Scientist: The target is large ribosomal subunit protein eL18 from an unclassified Candidatus Bathyarchaeota: MSPRRIRSTNPELVRLIRLLKKKARENSAAIWRDLAERLSKPKRRRIAVNLSRLNRYTKGDDTVVVPGKVLGAGSIDHPVKVAAFAFSEQARLKIIKAKGKCITIPELIEMNPKGTNVKIIG

The starting nanobody, numbered sequentially like the target, is: AVQLQASGGGFVQPGGSLRLSCAASGFTSGSYGSGWFRQAPGKEREFVSYISSSGDMTYYEDSVKGRFTISRDNSKNTVYLQMNSLRAEDTATYYCAALPLEGSSYYPPIYWGQGTQVTVSS

Predicted complex (target, then binder):
Amino acid sequence: MSPRRIRSTNPELVRLIRLLKKKARENSAAIWRDLAERLSKPKRRRIAVNLSRLNRYTKGDDTVVVPGKVLGAGSIDHPVKVAAFAFSEQARLKIIKAKGKCITIPELIEMNPKGTNVKIIG
Amino acid sequence: AVQLQASGGGFVQPGGSLRLSCAASGFTSGSYGSGWFRQAPGKEREFVSYISSSGDMTYYEDSVKGRFTISRDNSKNTVYLQMNSLRAEDTATYYCAALPLEGSSYYPPIYWGQGTQVTVSS
């Protein structure tokens, strides 16, 4: 893969990265540009965040975005609205059991175009 | 298009039994985990039970353990919730959910079915 451009066979990832760059400009919101850069890295260097890490760095009703995959290792004991590129099955189950929400990154942008009070985990 | 159809709700006396079904279309058999959630009027949706895509792992909310049994029949692409020893507090709209194993930020992390009403009353 080339570090200069998006080199992915996943058209959904390519579309997401382009959307993030567009929304960063439109809303003067550097957070979306930062996410676009993180998601543009080669797949082997993309981050994975487990629930224990989410649990440690969040409080109830926080909104967070993960520029990568959320894994089901560990536990989460309070409601968090989590946006991510991907979620494992266990991660989604444990988040909704804790009365949290799993959403897409485009959904997060629509709800919070400037990214105010959104925490990046990862 | 992915669709989940919940059925099997109804009126039952305390101590009675019901069996809910969640038939899925648009999913490959075995490519999703599935669960049941319920919502009483004026309350938040709460977790009831979950079964993994393989069927090897099951989870239950503490208040239903020993009374409810989740199962799946992958030949029918259907998930079941056998509800025994029903109580008035089990009265709610029951929703099935599907958690696909694969996903990106453009696919919903969780698909929700329409609800089926369960009413437990003497």
């Amino acid at each position: 893969m080339s570090p200069r451009r998006i080199r992915s066979t996943n058209p959904e990832l390519v579309r997401l990265i382009r959307l993030l760059k567009k929304k960063a400009r439109e809303n003067s919101a550097a957070i979306w540009r930062d996410l676009a850069e993180r998601l543009s890295k080669p797949k082997r260097r993309r981050i994975a965040v487990n629930l224990s890490r989410l649990n440690r760095y969040t409080k109830g009703d926080d909104t967070v975005v993960v520029p990568g995959k959320v894994l089901g290792a560990g536990s989460i004991d309070h409601p968090v609205k989590v946006a991510a590129f991907a979620f494992s099955e266990q991660a989604r189950l444990k988040i909704i059991k804790a009365k949290g929400k799993c959403i897409t990154i485009p959904e997060l942008i629509e709800m919070n175009p400037k990214g105010t009070n959104v925490k990046i985990i990862g | 298009a992915v669709q989940l159809q919940a059925s099997g709700g109804g009126f039952v006396q305390p101590g009675g039994s019901l069996r809910l079904s969640c038939a899925a279309s648009g999913f490959t058999s075995g490519s999703y985990g599935s669960g049941w959630f319920r919502q009483a009027p004026g309350k938040e949706r709460e977790f009831v039970s979950y079964i993994s895509s393989s069927g090897d792992m099951t989870y239950y909310e503490d208040s239903v353990k020993g009374r409810f049994t989740i199962s799946r029949d992958n030949s029918k692409n259907t998930v079941y919730l056998q509800m025994n020893s029903l109580r008035a507090e089990d009265t709610a709209t029951y929703y099935c959910a599907a958690l696909p194993l694969e996903g990106s930020s453009y696919y919903p992390p969780i698909y929700w079915g329409q609800g089926t009403q369960v009413t437990v009353s003497s």

Where do they meet?

Colleague: The nanobody's framework and CDR2 cover a target helix bearing Glu89, Leu93 and Ile96. CDR3 reaches across target Arg92 to the Phe85 loop, the Cys102 strand and the helix carrying Glu12 and Arg15. Every structure and outcome here comes from prediction, with no laboratory measurement.

Scientist: The first candidate changes CDR3 glycine 103 to glutamine and serine 105 to proline. The glycine grazes target Ala86, while the serine rests on Phe85 with a backbone hydrogen bond. What happens?

Colleague: It scores far above the start and becomes the reference, the design we build on. Gln103 hydrogen-bonds to target Phe87's backbone and touches Arg92, while Pro105 lies against Glu12 and Phe85. Both substitutions may stiffen the loop, but their effects can't be separated.

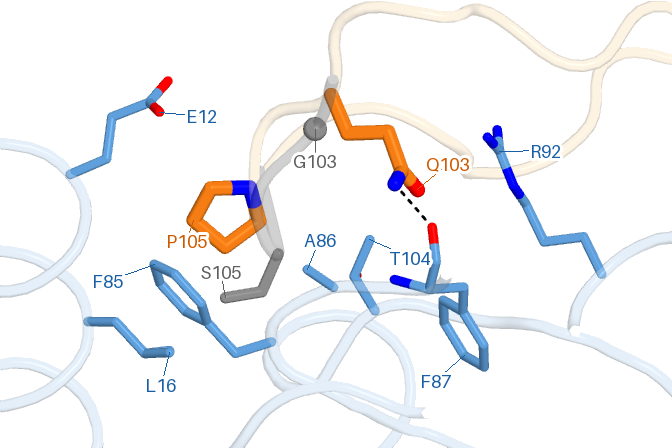
Glycine 103 to glutamine and serine 105 to proline, old side chains gray and new orange, with target residues including Phe85 and Phe87 blue. Only one of the repeated predictions is pictured each time, with dashes for its possible hydrogen bonds; the text counts only contacts that most of the models share.

Scientist: And CDR3 proline 109 to tyrosine? The proline contacts target Phe87, Arg92, Cys102 and Ile103.

Colleague: Predicted affinity increases, making this the reference. Tyr109 keeps those contacts, adds target Ala86 and Thr104, and hydrogen-bonds to the backbone of Ala84 and Phe85. The ring probably fills space between loop and strand while its hydroxyl anchors it.

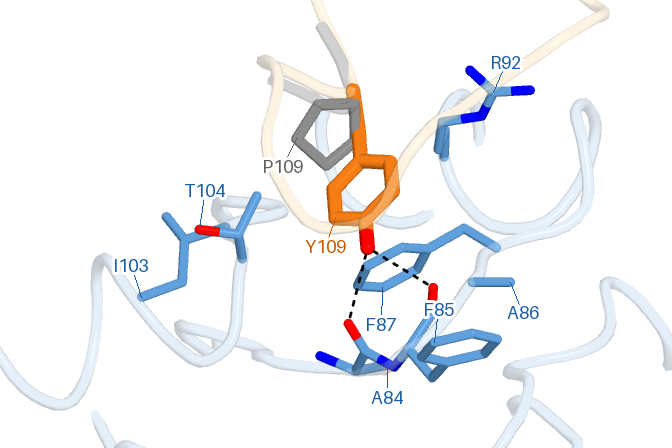
Proline 109 to tyrosine, with target Ala84, Phe85, Phe87 and Thr104.

Scientist: What about leucine 99 to valine with proline 100 to leucine? In CDR3, Leu99 leans on target Arg92 and Leu93, and Pro100's backbone hydrogen-bonds to Arg92.

Colleague: This candidate scores far below the reference and can't be placed reliably. Valine may be too short to cover the helix, though either substitution could be responsible.

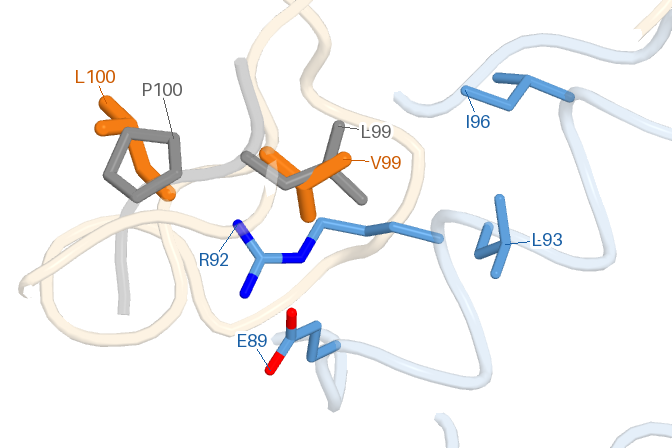
Leucine 99 to valine and proline 100 to leucine, overlaid on the reference pose near target Arg92 and Leu93.

Scientist: Take CDR2 serine 53 to tyrosine with CDR3 isoleucine 110 to tryptophan. The serine hydrogen-bonds to target Glu89; the isoleucine touches Arg92, Ile96 and Cys102.

Colleague: The modelled interface deteriorates sharply. The nanobody shifts, Tyr53 finds no stable partner, Trp110 lies on target Leu93 and Ile96, and Pro100 loses its bond to Arg92. The added bulk probably doesn't fit the earlier arrangement.

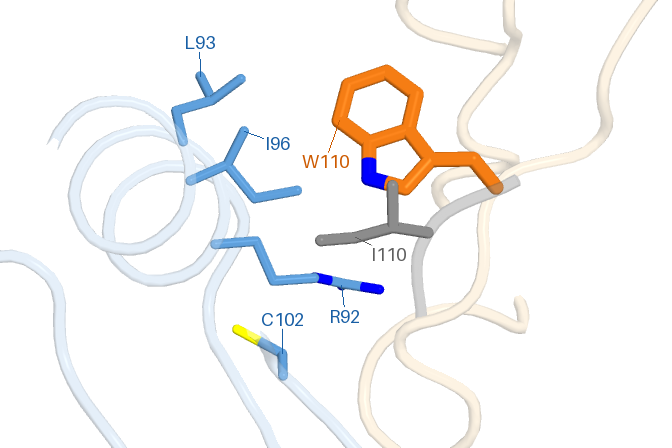
Isoleucine 110 to tryptophan, with target Arg92, Leu93, Ile96 and Cys102.

Scientist: How does CDR3 tyrosine 106 to aspartate fare? The tyrosine lies against target Glu12, Arg15, Leu16 and Pro106, hydrogen-bonding to the backbone of Glu12 and Leu16.

Colleague: It is predicted to bind worse. Asp106 forms a salt bridge with target Arg15, which apparently can't replace the ring's broad packing.

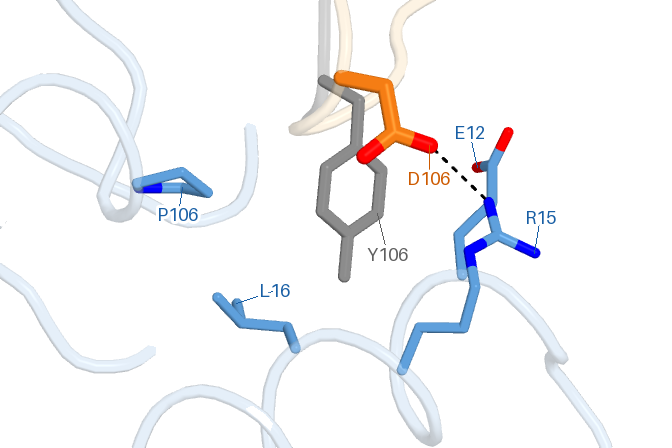
Tyrosine 106 to aspartate, with target Glu12, Arg15 and Leu16.

Scientist: And proline 100 to methionine, where the backbone bonds to target Arg92?

Colleague: Predicted affinity is essentially unchanged, so the reference stays. The bond persists, presumably because it doesn't involve the side chain.

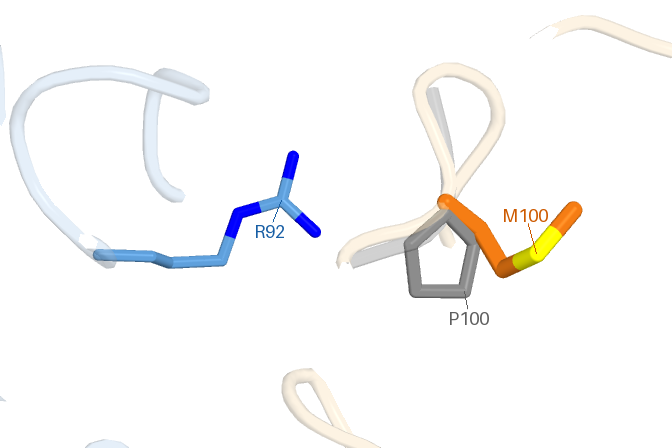
Proline 100 to methionine, beside target Arg92.

Scientist: What about tyrosine 106 to phenylalanine, removing the hydroxyl from the ring against target Glu12 and Leu16?

Colleague: It scores about level with the reference. The hydrogen bonds go but the packing remains, suggesting that the ring matters more than the hydroxyl.

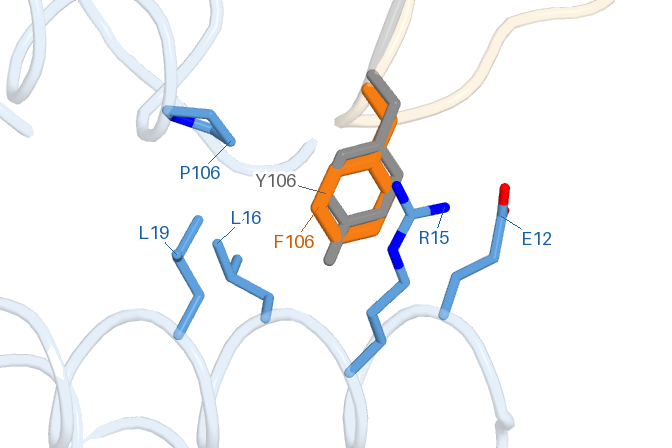
Tyrosine 106 to phenylalanine, with target Glu12, Arg15, Leu16 and Pro106.

Scientist: Consider glutamine 103 to glutamate. The glutamine touches target Ala86 and bonds to Phe87's backbone.

Colleague: Predicted affinity decreases. Glu103 keeps both contacts, but nanobody Ser53 loses a bond to target Glu89, and nanobody Ile110 leaves Arg92. A negative charge may be costly here; the local contacts don't explain the drop.

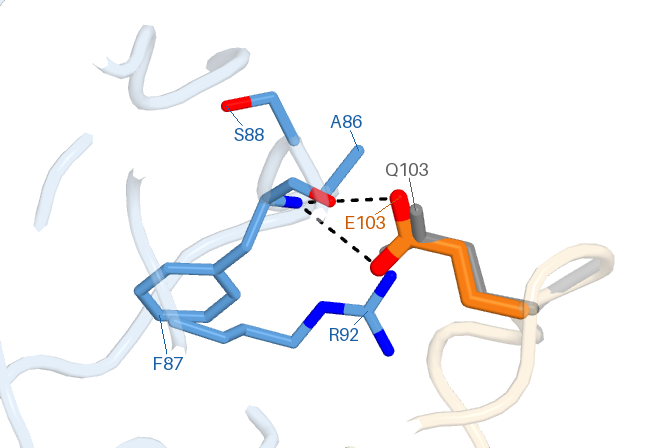
Glutamine 103 to glutamate, with target Ala86, Phe87 and Arg92.

Scientist: And CDR2 tyrosine 50 to arginine with CDR3 tyrosine 107 to glycine? Tyr50 rests on target Glu89 and Leu93, hydrogen-bonding to the glutamate; Tyr107 only brushes Thr104.

Colleague: The pair is predicted to bind far worse, with no dependable pose. Arginine might seem suited to Glu89, but losing the ring's packing, loosening CDR3 with glycine, or both could outweigh that attraction.

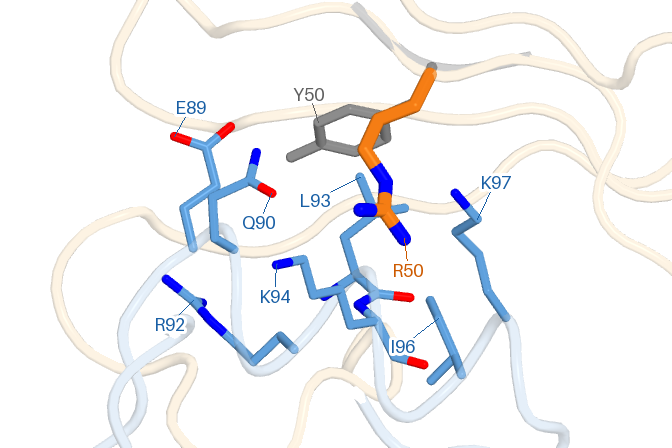
Tyrosine 50 to arginine, overlaid on the reference pose near target Glu89 and Leu93.

Scientist: What of CDR2 serine 52 to glycine with tyrosine 106 to arginine? The serine skims target Glu89, and the tyrosine covers Glu12, Arg15, Leu16 and Pro106.

Colleague: The modelled interface deteriorates. Arg106 forms a salt bridge with target Glu12 but sits near positively charged Arg15. Gly52 still skims Glu89, while neighbouring Ser53 loses its bonds there. Lost packing, repulsion and a looser CDR2 could each contribute.

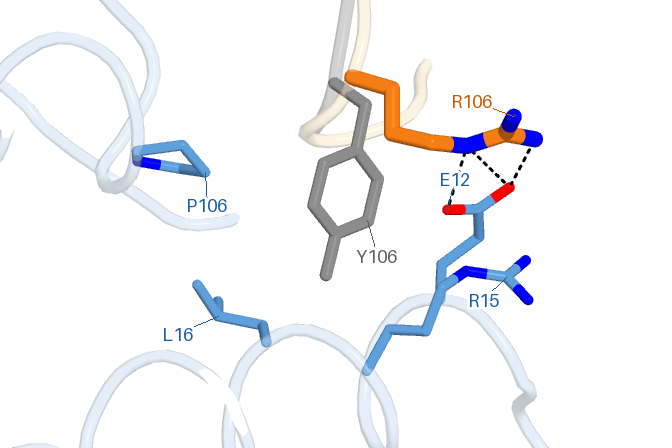
Tyrosine 106 to arginine, with target Glu12 and Arg15.

Scientist: And tyrosine 107 to phenylalanine, at that faint contact with target Thr104?

Colleague: The candidate scores much like the reference. Phe107 is equally peripheral, so the hydroxyl seems dispensable.

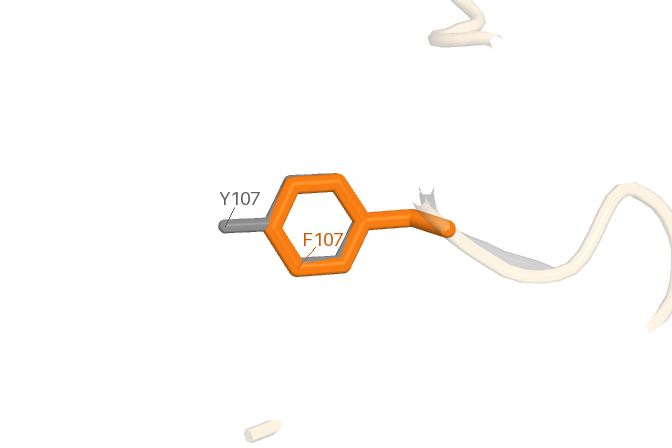
Tyrosine 107 to phenylalanine, with no target residue close enough to draw.

Scientist: How about proline 100 to tyrosine, at the backbone bond to target Arg92?

Colleague: It scores below the reference. That bond survives, but nanobody Ile110 loses contact with Arg92. Since methionine is tolerated, the bulky, rigid ring may be disturbing the loop.

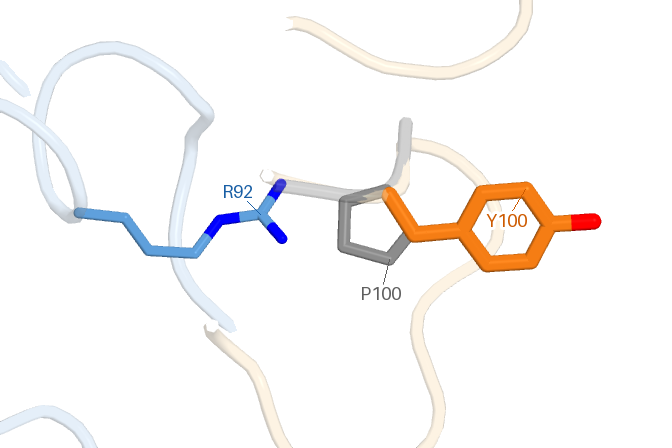
Proline 100 to tyrosine, beside target Arg92.

Scientist: Take serine 53 to histidine. The serine bonds to target Glu89 through both backbone and side chain.

Colleague: Predicted affinity holds steady. Histidine can also donate a hydrogen bond, and keeping both links probably explains the tie.

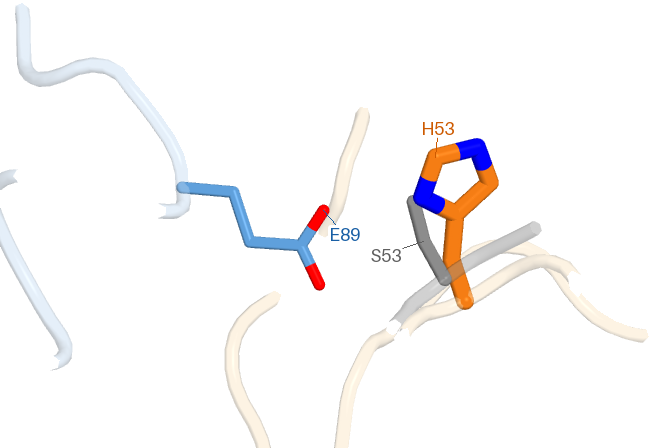
Serine 53 to histidine, beside target Glu89.

Scientist: And glutamine 103 to valine, where glutamine meets target Ala86 and Phe87?

Colleague: It is predicted to bind about as well. Val103 touches Ala86 without bonding to Phe87, so that hydrogen bond appears optional.

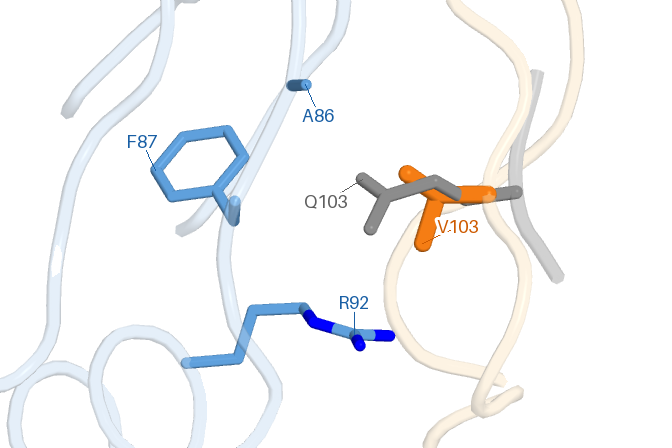
Glutamine 103 to valine, with target Ala86 and Phe87.

Scientist: What about serine 52 to threonine, at the fringe of target Glu89?

Colleague: The modelled interface is no better or worse. Thr52 only grazes target Glu89 and Gln90, likely leaving its extra methyl little to do.

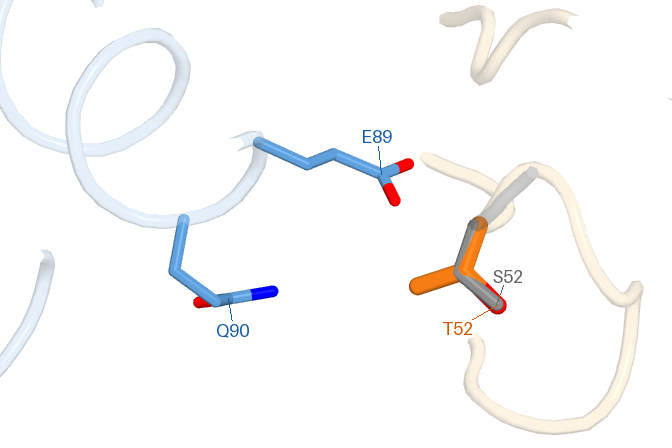
Serine 52 to threonine, near target Glu89 and Gln90.

Scientist: And tyrosine 107 to arginine, replacing the ring that brushes target Thr104?

Colleague: Predicted affinity hardly moves. Arginine also scarcely reaches Thr104, so its charge probably stays in solvent.

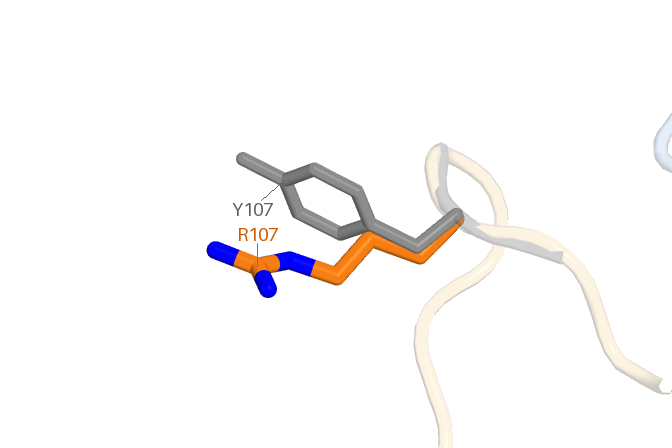
Tyrosine 107 to arginine, with no target residue close enough to draw.

Scientist: Consider tyrosine 109 to methionine. The tyrosine spans the target's loop and strand, bonding to Ala84 and Phe85.

Colleague: This candidate is predicted to bind worse. Met109 retains target Phe87, the strand contacts and its backbone bond to Arg92, but loses both loop hydrogen bonds and the packing against Ala86 and Arg92. Hydrophobic bulk alone seems insufficient.

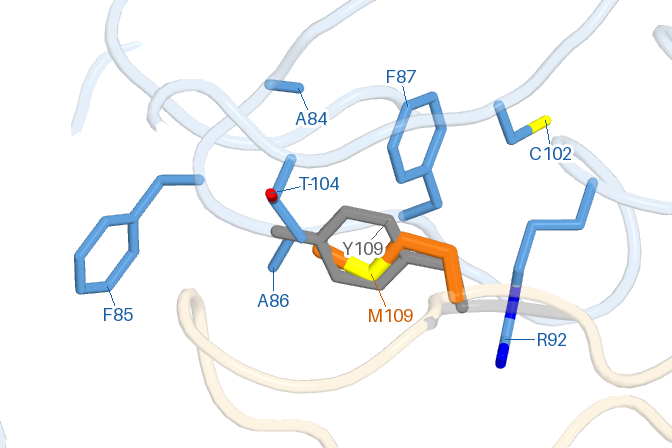
Tyrosine 109 to methionine, with target Ala84, Phe85, Phe87 and Arg92.

Scientist: And leucine 101 to tryptophan with serine 104 to histidine, both in CDR3? The leucine hardly reaches target Arg92; the serine hydrogen-bonds to Glu12.

Colleague: Predicted affinity decreases steeply, and no trustworthy pose emerges. Either larger side chain might crowd the loop, but there are no contacts to confirm it.

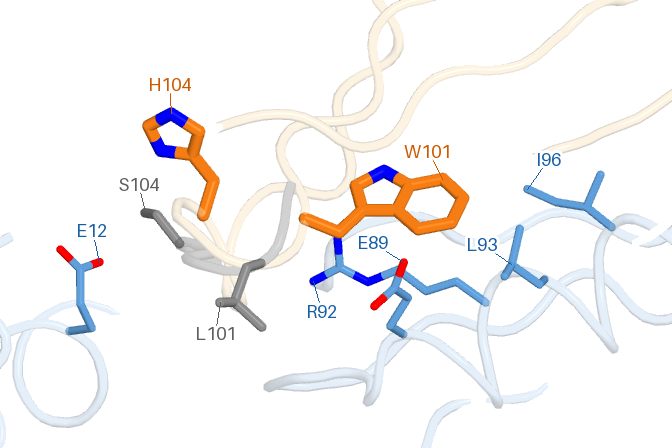
Leucine 101 to tryptophan and serine 104 to histidine, overlaid on the reference pose near target Glu12 and Arg92.

Scientist: Which design comes out best?

Colleague: The one carrying just Gln103, Pro105 and Tyr109 as substitutions. It scores far above the start, with a confidently modelled interface: AVQLQASGGGFVQPGGSLRLSCAASGFTSGSYGSGWFRQAPGKEREFVSYISSSGDMTYYEDSVKGRFTISRDNSKNTVYLQMNSLRAEDTATYYCAALPLEQSPYYPYIYWGQGTQVTVSS

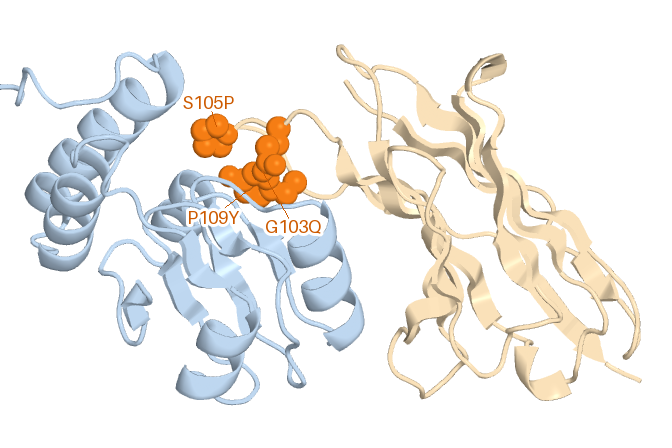
The final complex, target pale blue and nanobody pale orange, with the substituted side chains as orange spheres.

Scientist: So what does this target want from a binder?

Colleague: The predictions favor two aromatic anchors in CDR3: tyrosine at 109, reaching the backbone of target Ala84 and Phe85, and tyrosine or phenylalanine at 106, lying against the Arg15 helix. They also favor Pro105 together with uncharged glutamine or valine at 103.

Along the target helix from Glu89 to Ile96, they support keeping nanobody Tyr50, Leu99, Ile110 and serine or histidine at 53, though the losses there come from paired substitutions. Peripheral position 52 accepts threonine, and 107 accepts phenylalanine or arginine. The predictions argue against trading the ring at 106 for a charge, against glutamate at 103, tyrosine at 100 or methionine at 109, and against enlarging 53 with 110, or 101 with 104.